# Fitting a minibinder to a TIGR03086 family protein

The binder covers a largely helical surface of the TIGR03086 family metal-binding protein from Mycobacterium tuberculosis. Leucines, valines and threonines line it, with tryptophans, prolines and acidic side chains nearby.

Target sequence: MDPLMAHQRAQDAFAALLANVRADQLGGPTPCSEWTINDLIEHVVGGNEQVGRWAASPIEPPARPDGLVAAHQAAAAVAHEIFAAPGGMSATFKLPLGEVPGQVFIGLRTTDVLTHAWDLAAATGQSTDLDPELAVERLPPPP

Starting binder, 80 residues: SKEELLEELKKGLKEIKEKGDLSLVQKIIKEYGKKEDLADFFNLMFSFVDDPIYEIIVEHMDPPLAIRVAEFLISKLESQ

In silico complex, binder last:
Amino acid sequence: MDPLMAHQRAQDAFAALLANVRADQLGGPTPCSEWTINDLIEHVVGGNEQVGRWAASPIEPPARPDGLVAAHQAAAAVAHEIFAAPGGMSATFKLPLGEVPGQVFIGLRTTDVLTHAWDLAAATGQSTDLDPELAVERLPPPP
Amino acid sequence: SKEELLEELKKGLKEIKEKGDLSLVQKIIKEYGKKEDLADFFNLMFSFVDDPIYEIIVEHMDPPLAIRVAEFLISKLESQ
């Protein structure tokens, strides 16, 4: 599967789960023991916004639109555009742990989004069968 | 062996929690995360990247992600 396609499908899986999150759930616990559902969502959305900030020529994210799905989709679309642009896969990103090319960073974003989509599904009682081409089974909650 | 792998993963999680040292978890994820369908979710997710790219991805996981990946591997192994 093409890395850009995998990235888009991961972001879409997270968006689909967000569409079913109620405001009264945001304070609830997640499999990430230190995070509420709101903290988890902020981590994913913020991580997408950070793609531009860690570019060699940093780009500030635009102001977030209202609503969880809209905020996620806006941040995800900007991140995807940066990776998809000519030279995006070979461009240097200055991450806290070191510099990586876009072809590595897109893989990090895809992994983070999918892992935390599973966490969001578990936390909100939704199906953890996210995308058959990206994940083939539901995992039990960790001990 | 499965039992040795479980013991090492649990030790690695303890080292992250107590010392902030991801190195043992990273080593295990690099060696076993794609092999033998030990974590089908992550094996399928990483199947679209070359092995050198996979190893660099693992090296740049932040602690929350590394912990969750290690916990998924433990869950998979214990469910077999």

All structures and binding changes here are computed predictions rather than experimental observations. Each variant is compared with the working design, the best so far, and every replacement is in the binder.

## Met45Val and Ile53Asp

Binder Met45, in helix 3, rests on target Thr111 and Leu114, while Ile53, in helix 4, meets target Gln103 and Val104. What happens with valine and aspartate there?

Result: The pair is expected to hurt badly, and no reliable binding pose emerges. A charge beside nonpolar Val104 may be costly, though either replacement could contribute.

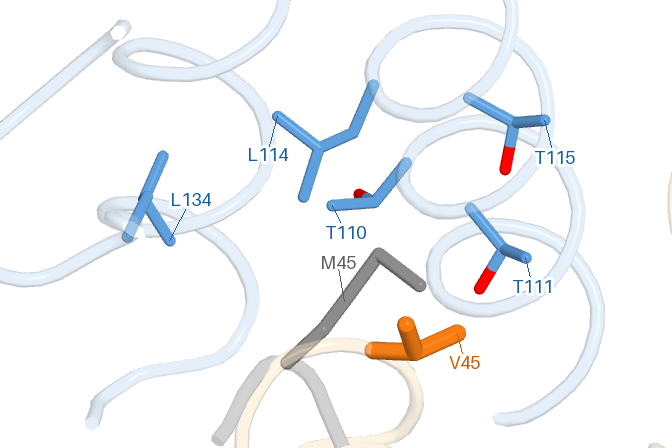
Met45Val near target Thr111 and Leu114, with the old side chain gray, the new one orange and target residues blue. These views use one predicted model apiece and draw its polar contacts as dashes; only those that persist from model to model count as bonds in the text.

## Phe42Lys, Ile53Pro and Glu71Ser

Binder Phe42 grazes target Thr115, Ile53 lies against target Gln103 and Val104, and Glu71 has no lasting contact. How do lysine, proline and serine fare?

Result: Together they are expected to hurt severely, leaving the binder's placement uncertain. Proline may disturb helix 4, and lysine brings charge to the interface.

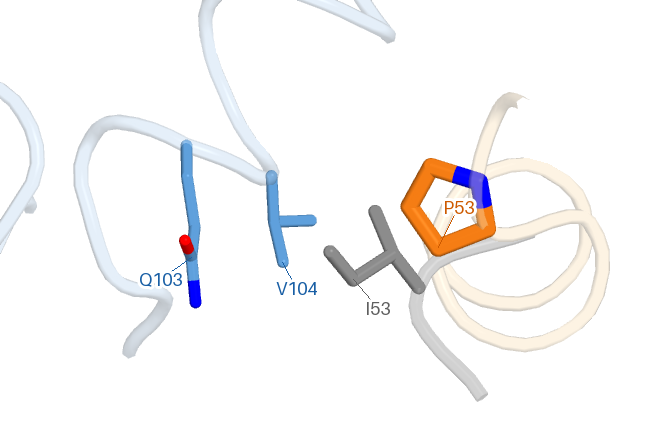
Ile53Pro overlaid on the earlier pose, with target Gln103 and Val104.

## Phe46His, Leu65Pro and Arg68Leu

Binder Phe46 touches target Thr111. In helix 5, Leu65 covers target Thr111, Asp112 and Thr115, and Arg68 forms a salt bridge with target Asp119. What if all three change?

Result: Expect this to hurt greatly. No dependable pose is found. Leucine cannot form the salt bridge, and proline lacks the backbone NH that helices use for hydrogen bonding, so both are suspects.

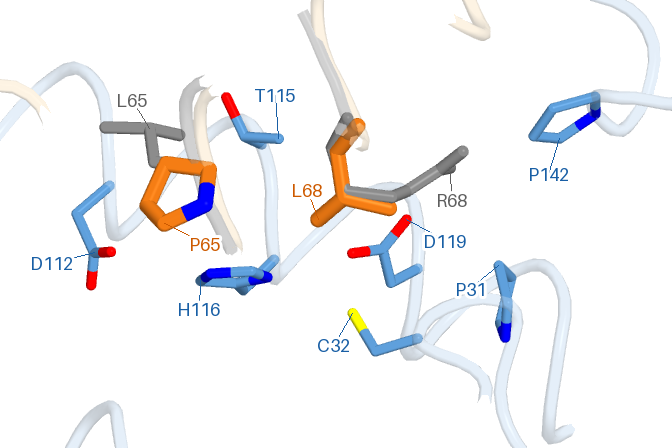
Arg68Leu and Leu65Pro overlaid on the earlier pose, with target Asp112, Thr115 and Asp119.

## Leu44Gly, Phe46Pro and His60Ser

Binder Leu44 lies along target Glu133 to Val136, Phe46 meets target Thr111, and His60 nestles against target Leu97, Val100 and Leu108. What do smaller residues do here?

Result: They are expected to hurt, and the pose becomes uncertain. Less packing surface could explain it, as could glycine and proline destabilizing helix 3.

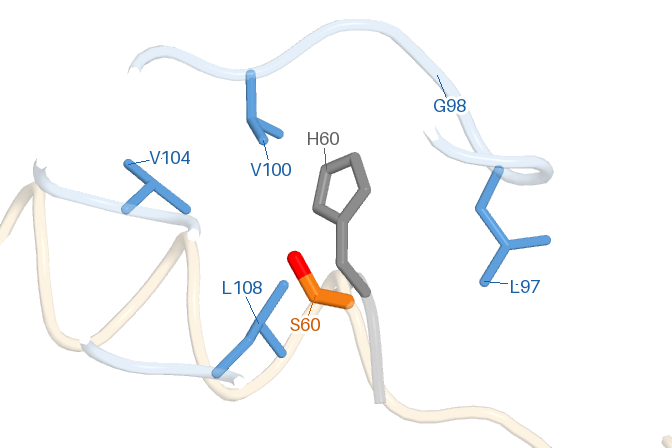
His60Ser overlaid on the earlier pose, with target Leu97, Val100 and Leu108.

## Phe48Arg, Leu65Trp and Phe72Leu

In a binder loop, Phe48 contacts target Met1, Pro3 and Ala6. Binder Leu65 and Phe72 share target Thr115, with Phe72 also reaching Trp118 and Leu139. How does reshaping these contacts play out?

Result: The variant is expected to hurt substantially and has no convincing pose. Tryptophan may crowd position 65, while leucine may underfill position 72.

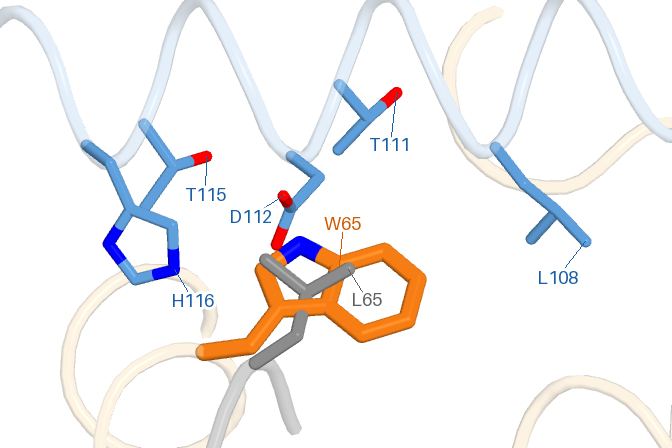
Leu65Trp with target Thr111, Asp112 and Thr115.

## Val49Leu, Ile56Leu and Ser75Glu

Binder Val49 has no stable target contact, Ile56 leans on target Val104, and Ser75 touches target Pro140. What comes of two leucines and a glutamate?

Result: These are expected to help, and all three enter the working design. Leu56 keeps Val104, Leu49 remains without contacts, and Glu75 brushes target Trp118. Binder Leu44 gains target Arg138, and binder Asp40 moves away from target Glu137. Less repulsion might contribute, although that acidic pairing later returns.

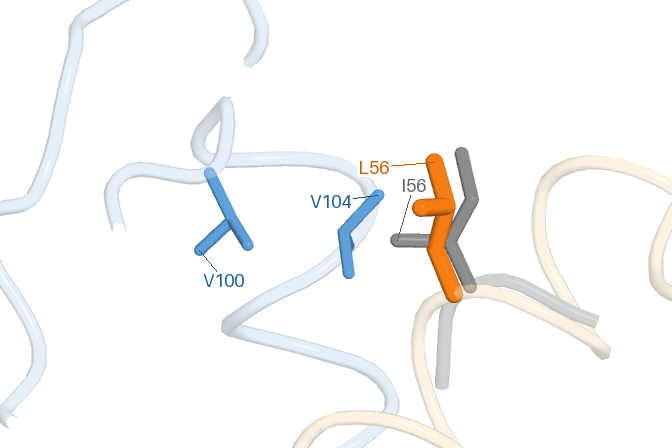
Ile56Leu with target Val100 and Val104.

## Glu59Lys and Arg68Lys

Binder Glu59 only skims target Leu97. Binder Arg68 rests on target Pro31 and Cys32 while pairing with Asp119. What does lysine do at both sites?

Result: The two lysines are expected to hurt considerably, with no trustworthy pose. Lysine keeps arginine's charge but may miss its reach and hydrogen-bonding geometry. The charge reversal at 59 could also matter.

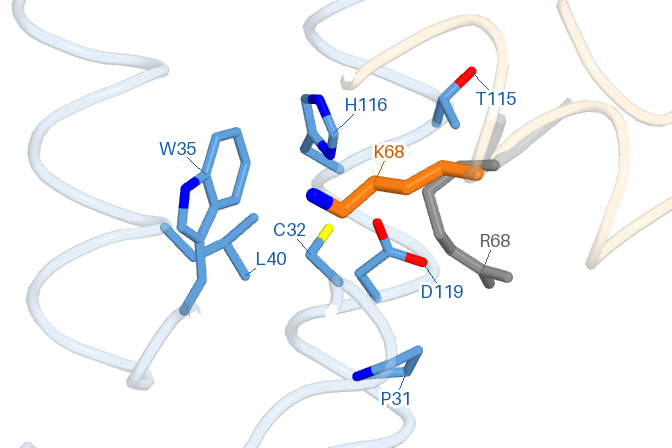
Arg68Lys overlaid on the earlier pose, with target Pro31, Cys32 and Asp119.

## Lys11Glu, Met45Val and Glu71Gln

Binder Lys11 makes no regular target contact, Met45 now sits on target Leu114, and Glu71 grazes target Pro31. How does this combination compare?

Result: It is expected to help and becomes the working design. Val45 settles on target Thr110 and Thr111, and binder Leu44 picks up target Met1, while positions 11 and 71 stay peripheral. Compact valine may suit the threonines. Its acceptance here points toward Asp53 as the first variant's problem.

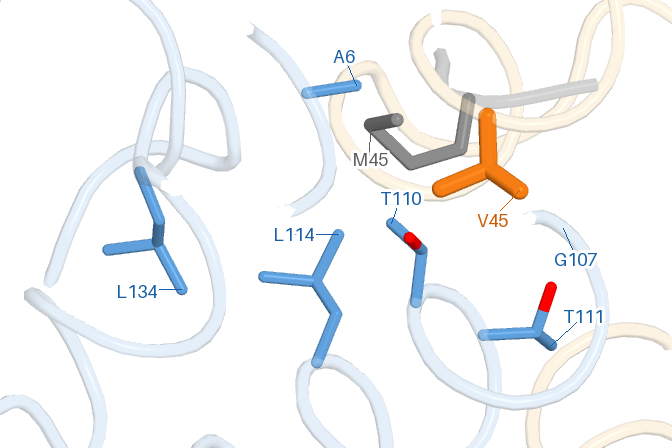
Met45Val with target Thr110, Thr111 and Leu114.

## Val45Ile, Leu65Pro and Val69Gly

Binder Val45 meets target Thr110 and Thr111, Leu65 spans target Thr111, Asp112 and Thr115, and Val69 lightly touches target Thr115. What follows from isoleucine, proline and glycine?

Result: The trio is expected to hurt badly. The binder has no reliable placement, plausibly because proline and glycine, one turn apart, weaken helix 5.

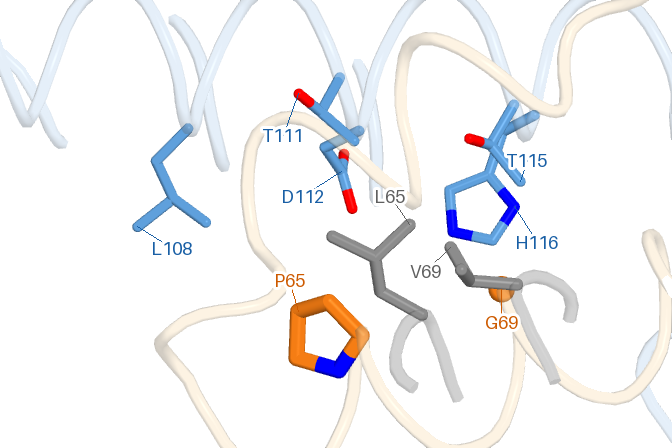
Leu65Pro and Val69Gly overlaid on the earlier pose, with target Thr111, Asp112 and Thr115.

## Phe41Met, Phe46Ser and Ile57Trp

Binder Phe41 contacts target Leu114, Trp118 and Leu134, Phe46 meets target Thr111, and Ile57 fits against target Val104, Gly107 and Leu108. What if aromatic bulk moves from helix 3 to helix 4?

Result: That is expected to hurt heavily. The pose shifts, and Met41 and Ser46 make no lasting contacts. Trp57 touches target Leu108 and hydrogen-bonds to Thr111, but this apparently cannot offset the lost packing.

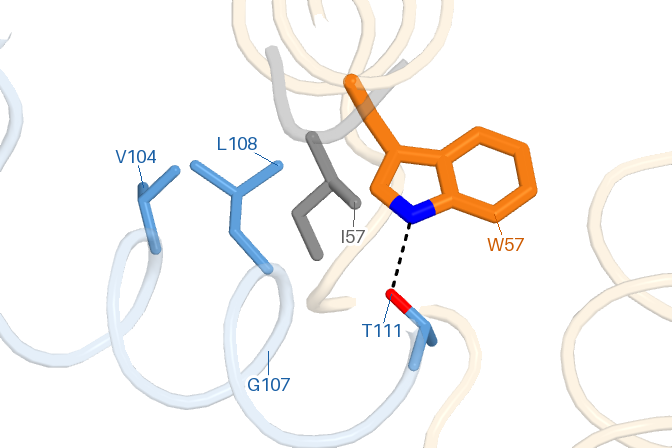
Ile57Trp with target Val104, Gly107, Leu108 and Thr111.

## Glu59Trp and His60Ile

Binder Glu59 brushes target Leu97, and His60 lies among target Leu95, Leu97 and Val100. How do more hydrophobic side chains fare?

Result: A large penalty is predicted: they are expected to hurt, and no clear pose remains. Histidine's flat ring may fit better than branched isoleucine, or tryptophan may intrude.

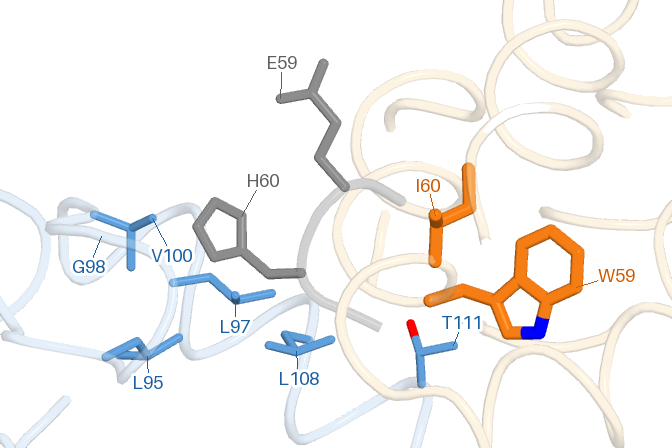
His60Ile and Glu59Trp overlaid on the earlier pose, with target Leu95, Leu97 and Val100.

## Ile29Leu and Phe48Asp

Binder Ile29, in helix 2, has no steady target partner, while Phe48 covers target Met1, Pro3 and Ala6. What do leucine and aspartate bring?

Result: This pair is expected to help, and both are carried forward. Asp48 hydrogen-bonds to the backbone of target Met1, suggesting that a polar partner suits this chain end. Leu29 makes no contact, but binder Phe42 gains target Thr111 and binder Phe72 gains target Thr115.

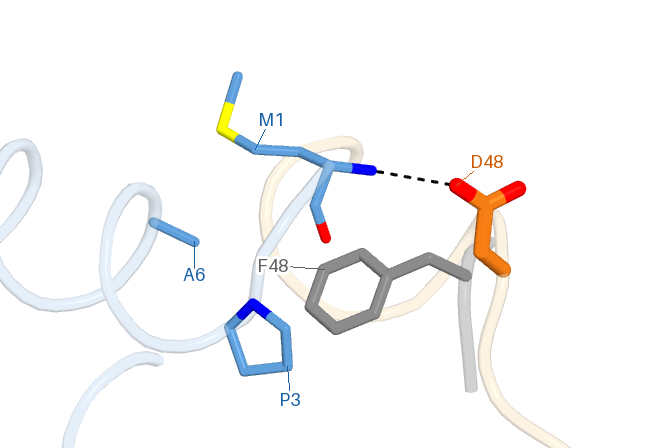
Phe48Asp with target Met1, Pro3 and Ala6.

## Phe42Val and Asp48Leu

Binder Phe42 now rests on target Thr111 and Thr115, and Asp48 bonds to target Met1. What happens when both become aliphatic?

Result: The change is expected to hurt. Val42 loses both threonines, Leu48 touches Met1 without the hydrogen bond, and binder Leu44 loses Met1. Valine is probably too short, and leucine's side chain cannot accept a hydrogen bond.

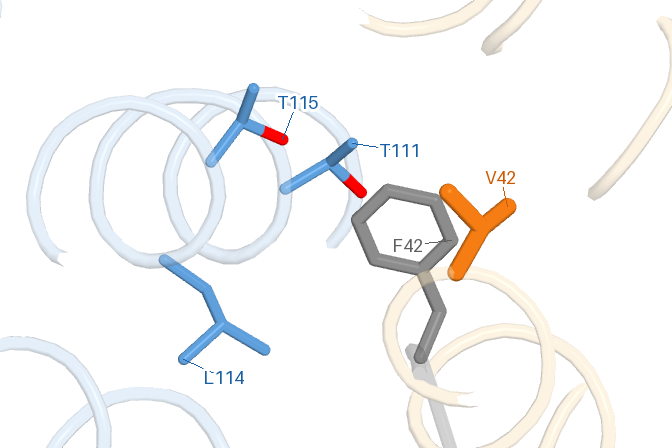
Phe42Val with target Thr111, Leu114 and Thr115.

## Glu36Pro, Ile53Asp and His60Asn

Binder Glu36 has no regular contact, Ile53 meets target Gln103 and Val104, and His60 touches target Leu95, Leu97 and Val100. How do proline, aspartate and asparagine compare?

Result: On balance, they are expected to hurt. The binder shifts, Pro36 makes no contact, Asp53 keeps only Val104, and Asn60 merely skims its neighbors. Binder Val45 gains a backbone hydrogen bond to target Thr111, but looser packing elsewhere seems to outweigh it.

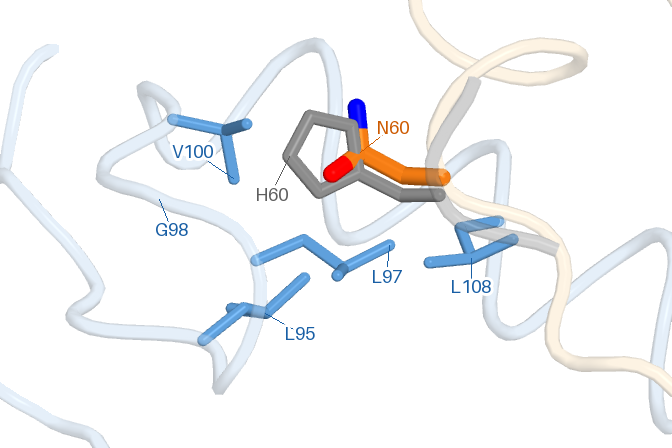
His60Asn with target Leu95, Leu97, Val100 and Leu108.

## His60Met, Arg68Leu and Glu75Leu

Binder His60 sits against target Leu95, Leu97 and Val100, Arg68 pairs with target Asp119, and Glu75 grazes target Pro140, Pro142 and Pro143. What if all three become nonpolar?

Result: Doing so is expected to hurt sharply, leaving no credible pose. Losing the salt bridge is a likely contributor, though the replacements cannot be separated.

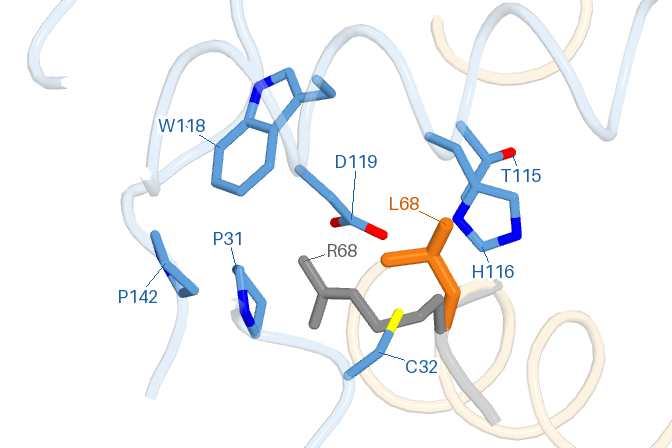
Arg68Leu overlaid on the earlier pose, with target Pro31, Cys32 and Asp119.

## Lys10Arg and Ile53Asp

Binder Lys10 has no lasting target contact, while Ile53 packs against target Gln103 and Val104. What is the effect of arginine and aspartate?

Result: They are expected to hurt severely, and the pose is unresolved. Because Lys10Arg is conservative, the likelier cause is a carboxylate beside nonpolar Val104.

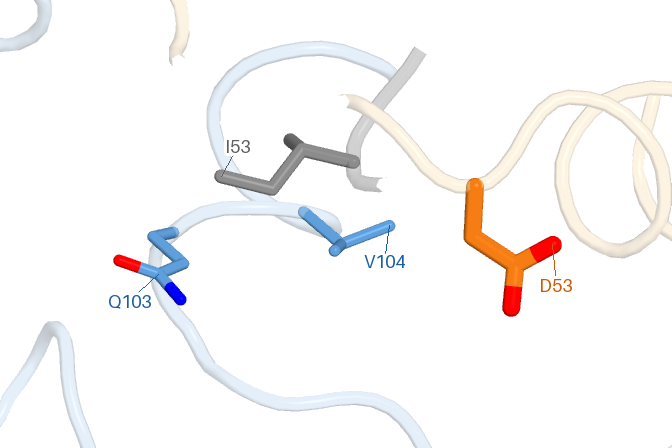
Ile53Asp with target Gln103 and Val104.

## The final design

The best design carries Lys11Glu, Ile29Leu, Met45Val, Phe48Asp, Val49Leu, Ile56Leu, Glu71Gln and Ser75Glu. It is predicted to bind far better than the start, with a confidently modelled interface.

Final sequence: SKEELLEELKEGLKEIKEKGDLSLVQKILKEYGKKEDLADFFNLVFSDLDDPIYELIVEHMDPPLAIRVAQFLIEKLESQ

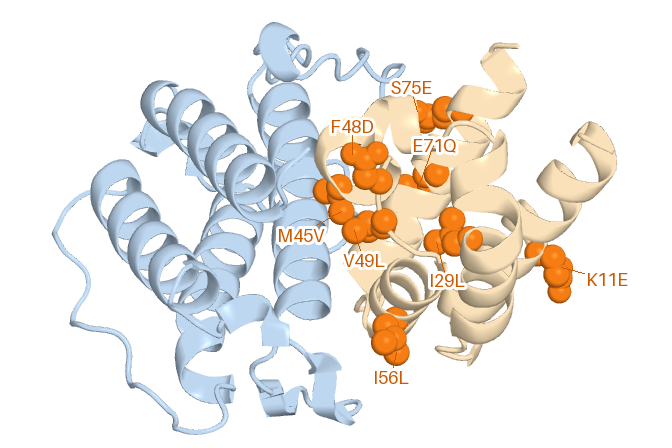
The final complex, with the target pale blue, the binder pale orange and side chains that differ from the start as orange spheres.

## What this target wants from a binder

The predictions favor nonpolar packing from three binder helices, though grouped replacements make each position's role an inference. In helix 3, Phe41 covers target Leu114 and Trp118, Phe42 covers target Thr111 and Thr115, Leu44 reaches target Leu134, and compact Val45 fits by target Gly107 and Thr110. In helix 4, aliphatic Ile53, Leu56 and Ile57 surround target Val104. In helix 5, Leu65 and Phe72 flank target Thr115.

Among polar residues, the predictions favor arginine at 68 for target Asp119, aspartate at 48 for the target Met1 backbone, and histidine's ring at 60 against target Leu95, Leu97 and Val100.

They disfavor variants that put charge at 53, add proline or glycine to the contacting helices, remove the aromatic rings at 41, 42, 46 or 72, or place tryptophan at 57 or 65.